A minibinder for a bacterial multi-ubiquitin domain-containing protein

The binder in this study covered a patch of beta strands and neighboring loops on a bacterial multi-ubiquitin domain-containing protein. The surface was largely polar, with threonine, histidine, glutamine, serine and lysine side chains set around a proline and a glycine. All structures and binding outcomes described here were computed, and none was measured in an assay.

The target sequence, which may be a single domain of the protein: MNDHKITILINQTPYHFEQDTLSPQNFRDAVHAPGEYEVWQILKSPDPEGQLPKDDLQVTSEVLIKSGQHYRVVPPGTFGGTDGV

The starting minibinder, 92 residues long: SPAEESFAKHLEALVEILRDVVADPDLEDFNIKLSVEILEDIAKKHGVELTPSQKAIMALAKEILEKEKKLGSKLSFKEYKKYLEKIEKELQ

On the binder's first helix, His10 and Ala13 lay against target Pro14, Glu16 hydrogen-bonded to target Thr7 and His16, Ile17 touched target Thr7 and Gly68, and Asp20 bonded to target Ser67. The following loop ran along the target from Lys66 to His70. On the second helix, Leu34 and Ser35 met target His70, and Ile38 met target Gln12. Each design was made from the best sequence so far, called the parent sequence.

The first design changed binder Ala13 to Glu and was predicted to bind far worse. The alanine methyl group had rested on target Pro14, whereas with glutamate the binder could not be placed reliably. A long, charged side chain probably had too little room where the helix approached the target so closely.

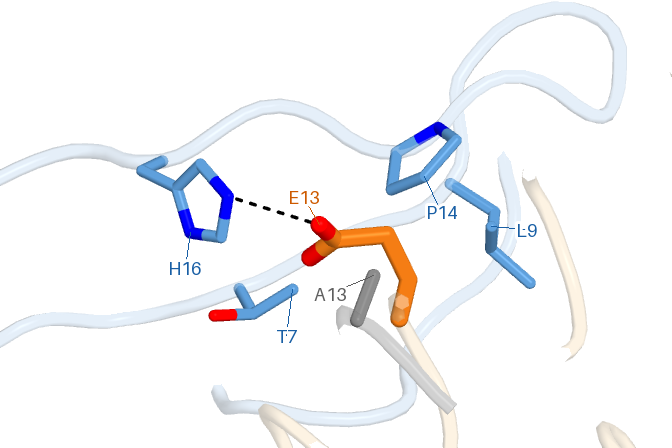
Binder Ala13 to Glu, with the old side chain in gray, the new one in orange, and target Thr7, Leu9, Pro14 and His16 in blue. These views use one predicted model apiece and draw its polar contacts as dashes; only those that persist from model to model count as bonds in the text.

Mutating binder Ile17 to Thr was computed to be unfavorable. Isoleucine had covered target Thr7 and Gly68, and the mutant gave no dependable model of the complex. Threonine keeps the branched shape but is shorter and more polar, so it may have filled this spot less well.

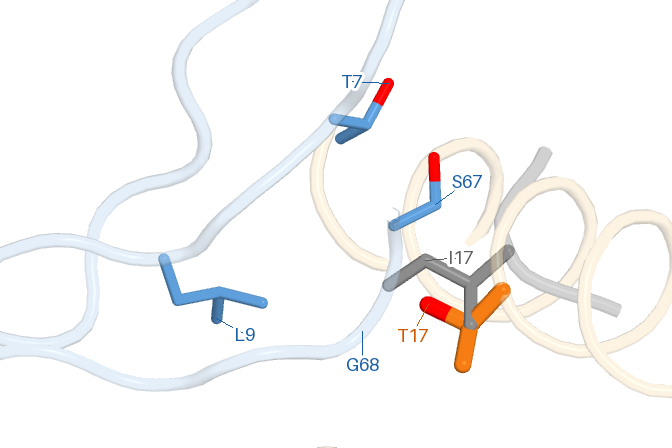
Binder Ile17 to Thr, beside target Thr7, Leu9, Ser67 and Gly68.

With binder Ile17 to Ser, computed binding went down sharply. Again the binding geometry was uncertain. Serine retains even less of the hydrocarbon that had met target Thr7 and Gly68, which could explain why it fared worse than threonine.

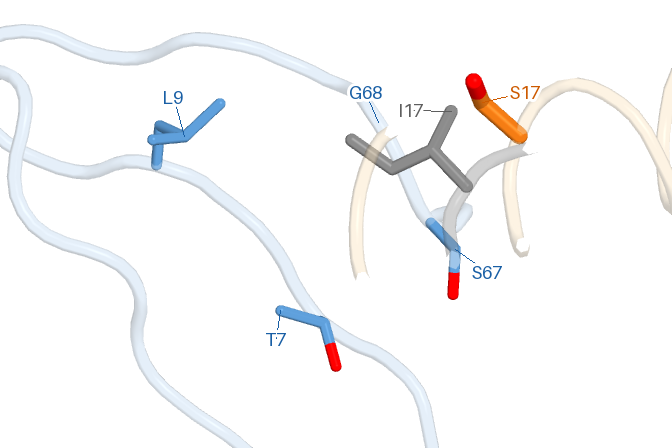
Binder Ile17 to Ser, with target Thr7, Leu9, Ser67 and Gly68.

On the binder's second helix, Leu34 to Asn ranked far lower. Leucine had leaned on the ring of target His70, and no trustworthy arrangement emerged for the mutant. A short, polar amide was presumably a poor substitute for that nonpolar contact.

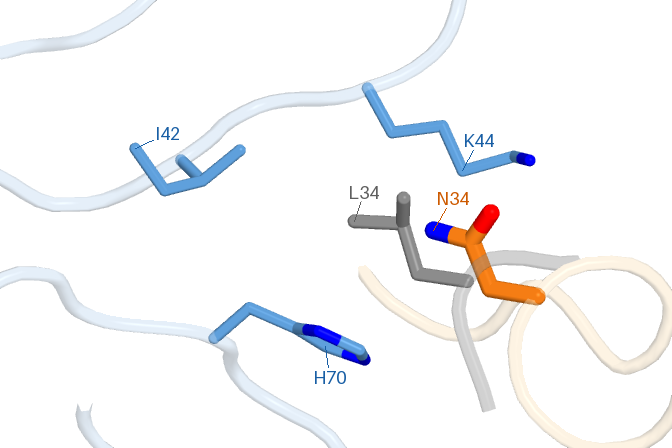
Binder Leu34 to Asn, near target Ile42, Lys44 and His70.

Binder Glu4 to Asn, near the start of the first helix, was predicted to bind better. Neither residue made a lasting contact with the target, although binder Asn31 gained a hydrogen bond to the backbone of target Leu43. The effect may have been indirect, since local contacts did not explain it. Asn4 entered the parent sequence.

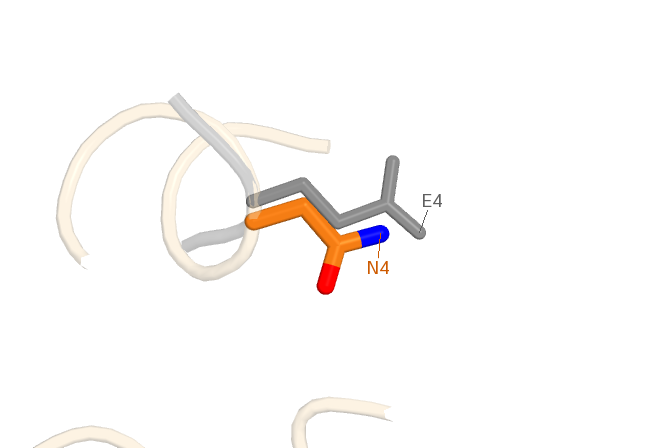
Binder Glu4 to Asn, with no target residue close enough to be drawn.

A design combining binder Asp20 to Ser with Phe30 to Ile ranked far worse. Asp20 had touched and hydrogen-bonded to target Ser67, while Phe30, in the loop, had rested against target Gly68. The double mutant could not be positioned with confidence. Both mutations shortened side chains facing the same target loop, and their effects could not be separated.

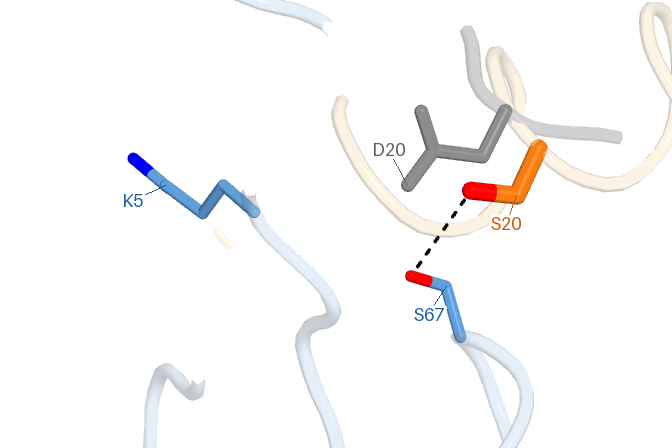
Binder Asp20 to Ser, beside target Lys5 and Ser67.

Changing binder Leu34 to Met left computed binding about the same. In this parent sequence leucine touched target Ile42 and His70, and methionine did likewise, suggesting that a flexible nonpolar chain could serve the same purpose. Leucine was retained.

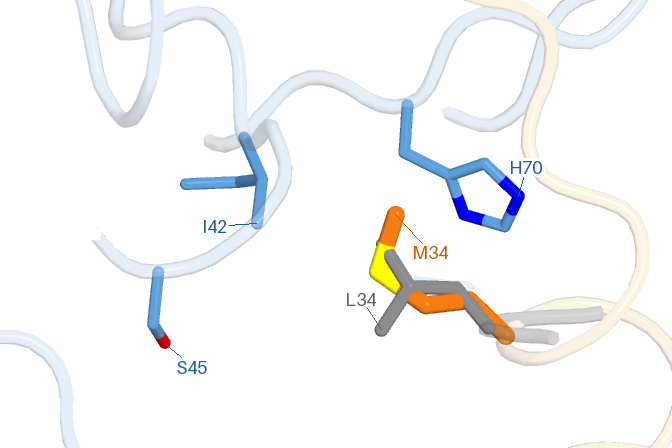
Binder Leu34 to Met, with target Ile42, Ser45 and His70.

Together, binder Leu27 to Asn and Lys33 to Ser were computed to be favorable. In the loop, Asn27 preserved the contact with target Lys66 and added a hydrogen bond to the backbone of target Ser67, which a leucine side chain cannot make. On the second helix, Ser33 bonded to target Ser45, where lysine had found no regular partner. Binder Ile17 also reached target Ser67, but Phe30 lost its contact with target Gly68, and the Asn31 backbone lost its bonds to target Gly68 and His70. The new polar contacts may have outweighed these losses, though this design could not divide the credit. Both mutations were carried forward.

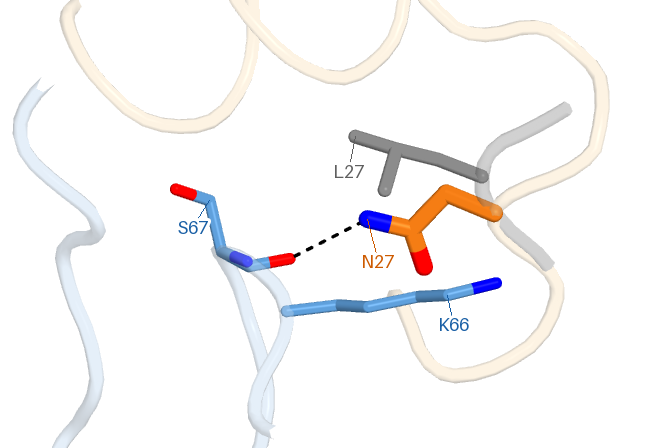
Binder Leu27 to Asn, beside target Lys66 and Ser67.

Computed binding went up with binder Lys78 to Glu, on the fourth helix. Neither side chain engaged the target consistently. Elsewhere, binder Asp24 formed a salt bridge with target Lys66, and both the Phe30 contact and the Asn31 backbone bond to target Gly68 returned. Binder Asp29 lost its hydrogen bond to target Gln69, and Leu34 lost a contact with target Ser45. A more negative binder might have suited the lysines around this site, but no direct contact established the cause. Glu78 joined the parent sequence.

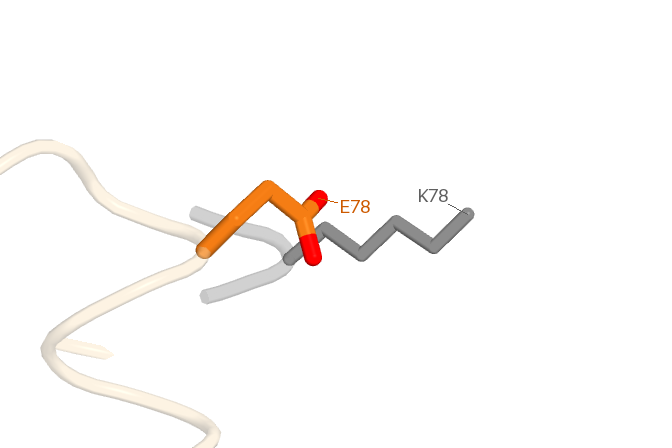
Binder Lys78 to Glu, with no target residue near enough to appear.

Binder His10 to Gln ranked lower than this new parent sequence. Glutamine reproduced the histidine's hydrogen bond to the backbone of target Gln12 and its contact with target Pro14. Farther away, however, the Asp24 salt bridge disappeared, as did the links from binder Phe30 and Asn31 to target Gly68. The flat histidine ring may have seated the helix better against the proline.

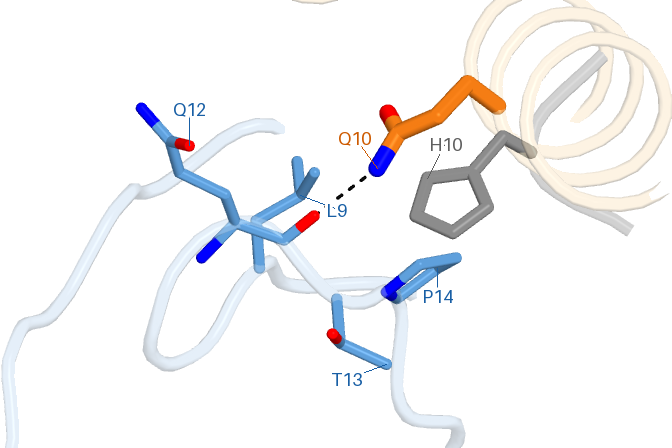
Binder His10 to Gln, with target Leu9, Gln12, Thr13 and Pro14.

The design pairing binder Asn27 to Pro with Leu34 to Met was predicted to bind far worse. Proline gave up the contacts with target Lys66 and Ser67, and the Asp24 salt bridge was lost too. Met34 touched target Ile42 and Ser45 as well as His70, and binder Asp29 and Glu37 gained bonds to target Gln69 and Ser45, respectively. Because methionine alone had been neutral in an earlier parent sequence, the likelier cause was proline, which restricts the backbone and cannot donate a hydrogen bond.

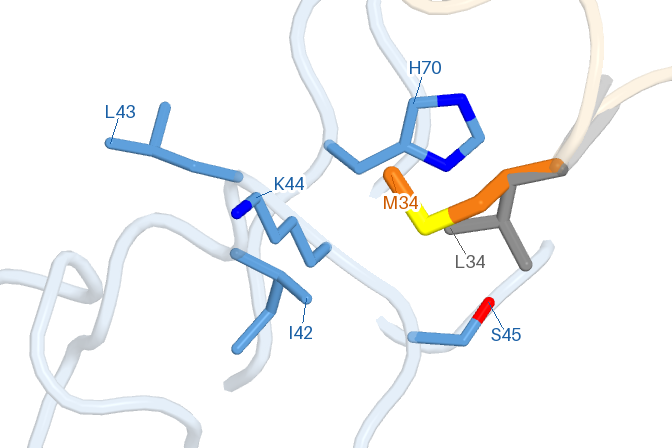
Binder Leu34 to Met, among target Ile42, Leu43, Lys44, Ser45 and His70.

Shortening binder Ile38 to Val, on the second helix, was computed to be unfavorable. Valine still touched target Gln12, binder Glu37 reached target Pro46, and Asp29 bonded to target Gln69. Yet the binder's loop lost its salt bridge and its links to target Gly68. Removing one carbon may have altered how the binder sat, although the local contact offered no clear explanation.

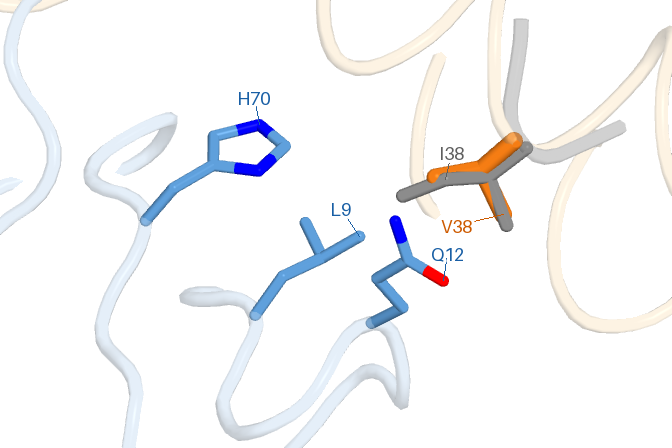
Binder Ile38 to Val, near target Leu9, Gln12 and His70.

With binder Ile17 to Leu, the design ranked far lower. Isoleucine had fitted against target Thr7, Ser67 and Gly68, while its isomer yielded no reliable complex. Since the two are alike in size and hydrophobicity, the position appeared to depend on where the side chain branched.

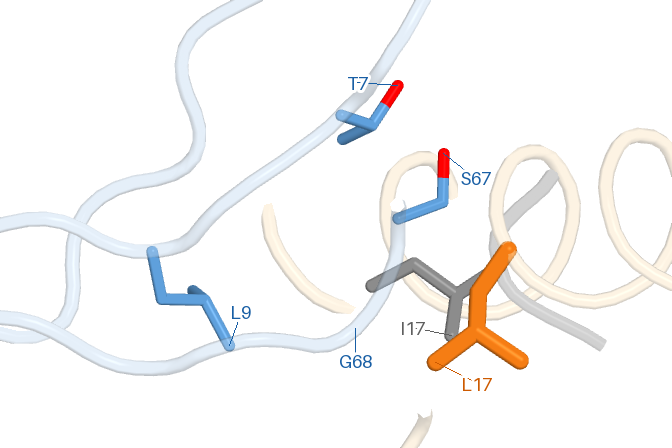
Binder Ile17 to Leu, facing target Thr7, Leu9, Ser67 and Gly68.

Binder Asn31 to Tyr and Ser35 to Ala together sent computed binding steeply down. The Asn31 backbone had bonded to the backbone of target Gly68 and to His70, whereas Tyr31 lay against target Leu43 and Lys44. Ala35, lacking the serine hydroxyl, lost its hydrogen bond to target His70 and only grazed it. The Asp24 salt bridge also went, while Asp29 bonded to target Gln69. The new aromatic contacts apparently could not replace the polar ones, but neither mutation was tested alone.

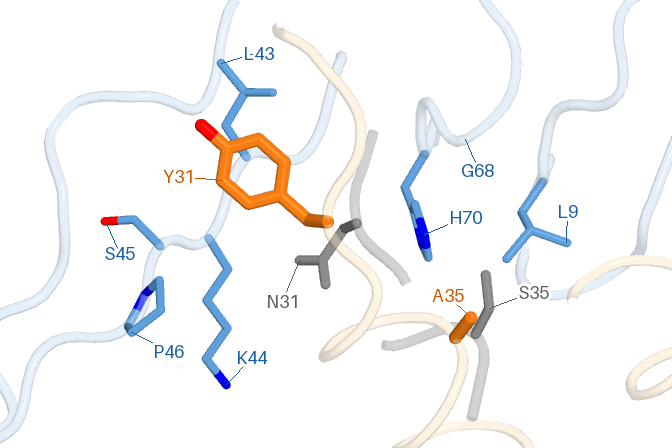
Binder Asn31 to Tyr and Ser35 to Ala, with target residues including Leu43, Lys44, Gly68 and His70.

Binder Glu16 to Asp was computed to be strongly unfavorable. Glutamate had hydrogen-bonded to target Thr7 and His16, but aspartate scarcely reached either. The binder's loop also lost its salt bridge and its links to target Gly68, though Asp29 bonded to target Gln69. With the charge unchanged, side-chain length was the probable explanation.

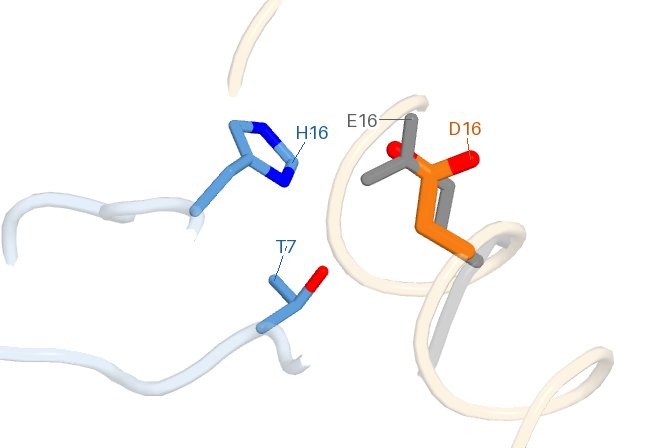
Binder Glu16 to Asp, beside target Thr7 and His16.

The design carrying binder Ile17 to Asn was predicted to bind far worse. Asparagine stayed against target Ser67 and Gly68 and even bonded to the Gly68 backbone, but it no longer touched target Thr7. The binder's loop contacts changed as they had in the preceding design. An added hydrogen bond seemed a poor exchange for the nonpolar fit of isoleucine.

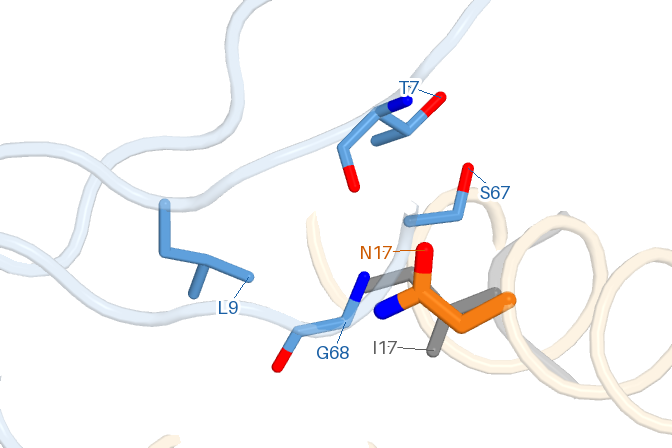
Binder Ile17 to Asn, with target Thr7, Leu9, Ser67 and Gly68.

Binder Leu34 to Lys ranked about level with the parent sequence. Lysine lay against target His70 as leucine had, plausibly using the hydrocarbon stretch of its side chain. That would fit the tolerance of methionine and the poor result with the shorter asparagine. Leucine again stayed.

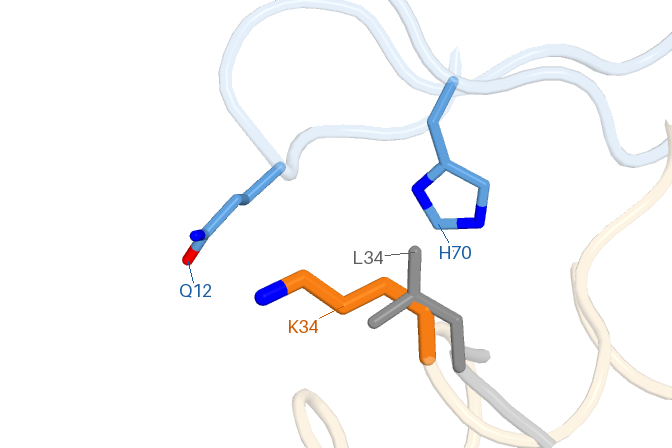
Binder Leu34 to Lys, near target Gln12 and His70.

Combining binder Ala13 to Gln with Ser35 to Thr brought computed binding far down. Thr35 kept the hydrogen bond to target His70. Gln13 still touched target Pro14, but it also reached Thr7 and bonded to His16, while binder Glu16 lost its bonds to those same target residues. Glutamine may have displaced its neighbor, in keeping with the crowding inferred for Glu13, although a cost from threonine could not be excluded.

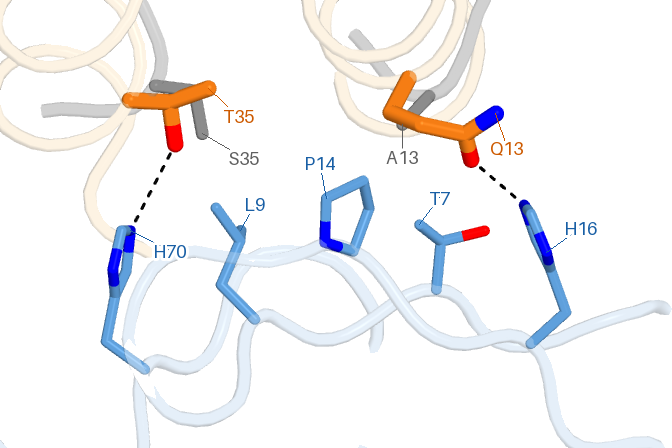
Binder Ala13 to Gln and Ser35 to Thr, with target Thr7, Leu9, Pro14, His16 and His70.

Returning binder Asn27 to Leu ranked worse. Leucine maintained the contact with target Lys66 but could not bond to the Ser67 backbone. Binder Ile17 also lost touch with target Ser67, and the Asp24 salt bridge disappeared. Because Ser33 remained in place, this design showed that Asn27 made its own contribution to predicted binding.

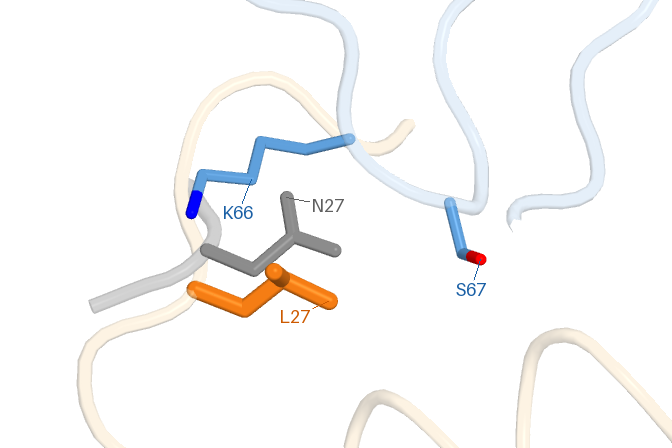
Binder Asn27 to Leu, beside target Lys66 and Ser67.

The best design overall carried Glu4 to Asn, Leu27 to Asn, Lys33 to Ser and Lys78 to Glu. It ranked far higher than the starting sequence, and its interface was predicted with confidence.

Its sequence: SPANESFAKHLEALVEILRDVVADPDNEDFNISLSVEILEDIAKKHGVELTPSQKAIMALAKEILEKEKKLGSKLSFEEYKKYLEKIEKELQ

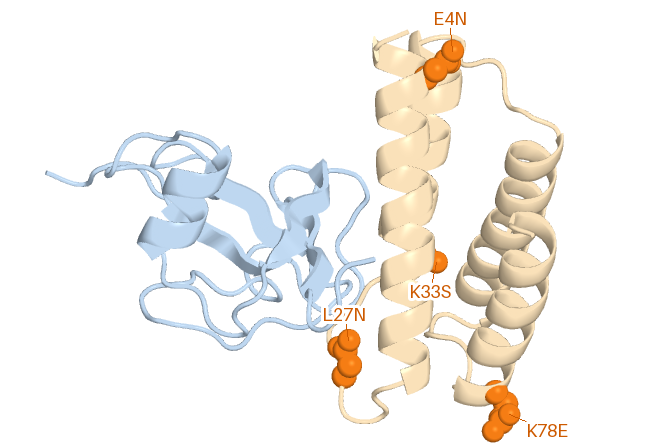
The whole final complex, with the target in pale blue, the binder in pale orange, and the side chains that differ from the start as orange spheres.

The predictions favored a first helix closely fitted to the target's strands. This meant histidine at binder position 10 and a small alanine at 13 against target Pro14, a glutamate at 16 long enough to reach target Thr7 and His16, and isoleucine at 17 over target Thr7, Ser67 and Gly68. Along the target's loop they favored polar partners, most clearly Asn27 bonding to the backbone of target Ser67. The best design also had Asp24 paired with target Lys66, Asp20 with target Ser67, and Phe30 and the Asn31 backbone with target Gly68, though none of these was mutated alone.

On the second helix, the predictions favored a side chain with ample hydrocarbon at position 34 against target His70, and isoleucine over valine at 38 against target Gln12. The hydroxyls of Ser33 and Ser35 were plausible but unproven contributors. Away from the interface, Asn4 and Glu78 helped for reasons that remained uncertain. The predictions argued against larger residues at 13, a shorter acid at 16, polar or differently branched residues at 17, a short amide at 34, and probably proline at 27. On this surface, computed binding often depended on the exact length and shape of a side chain as well as on its chemical class.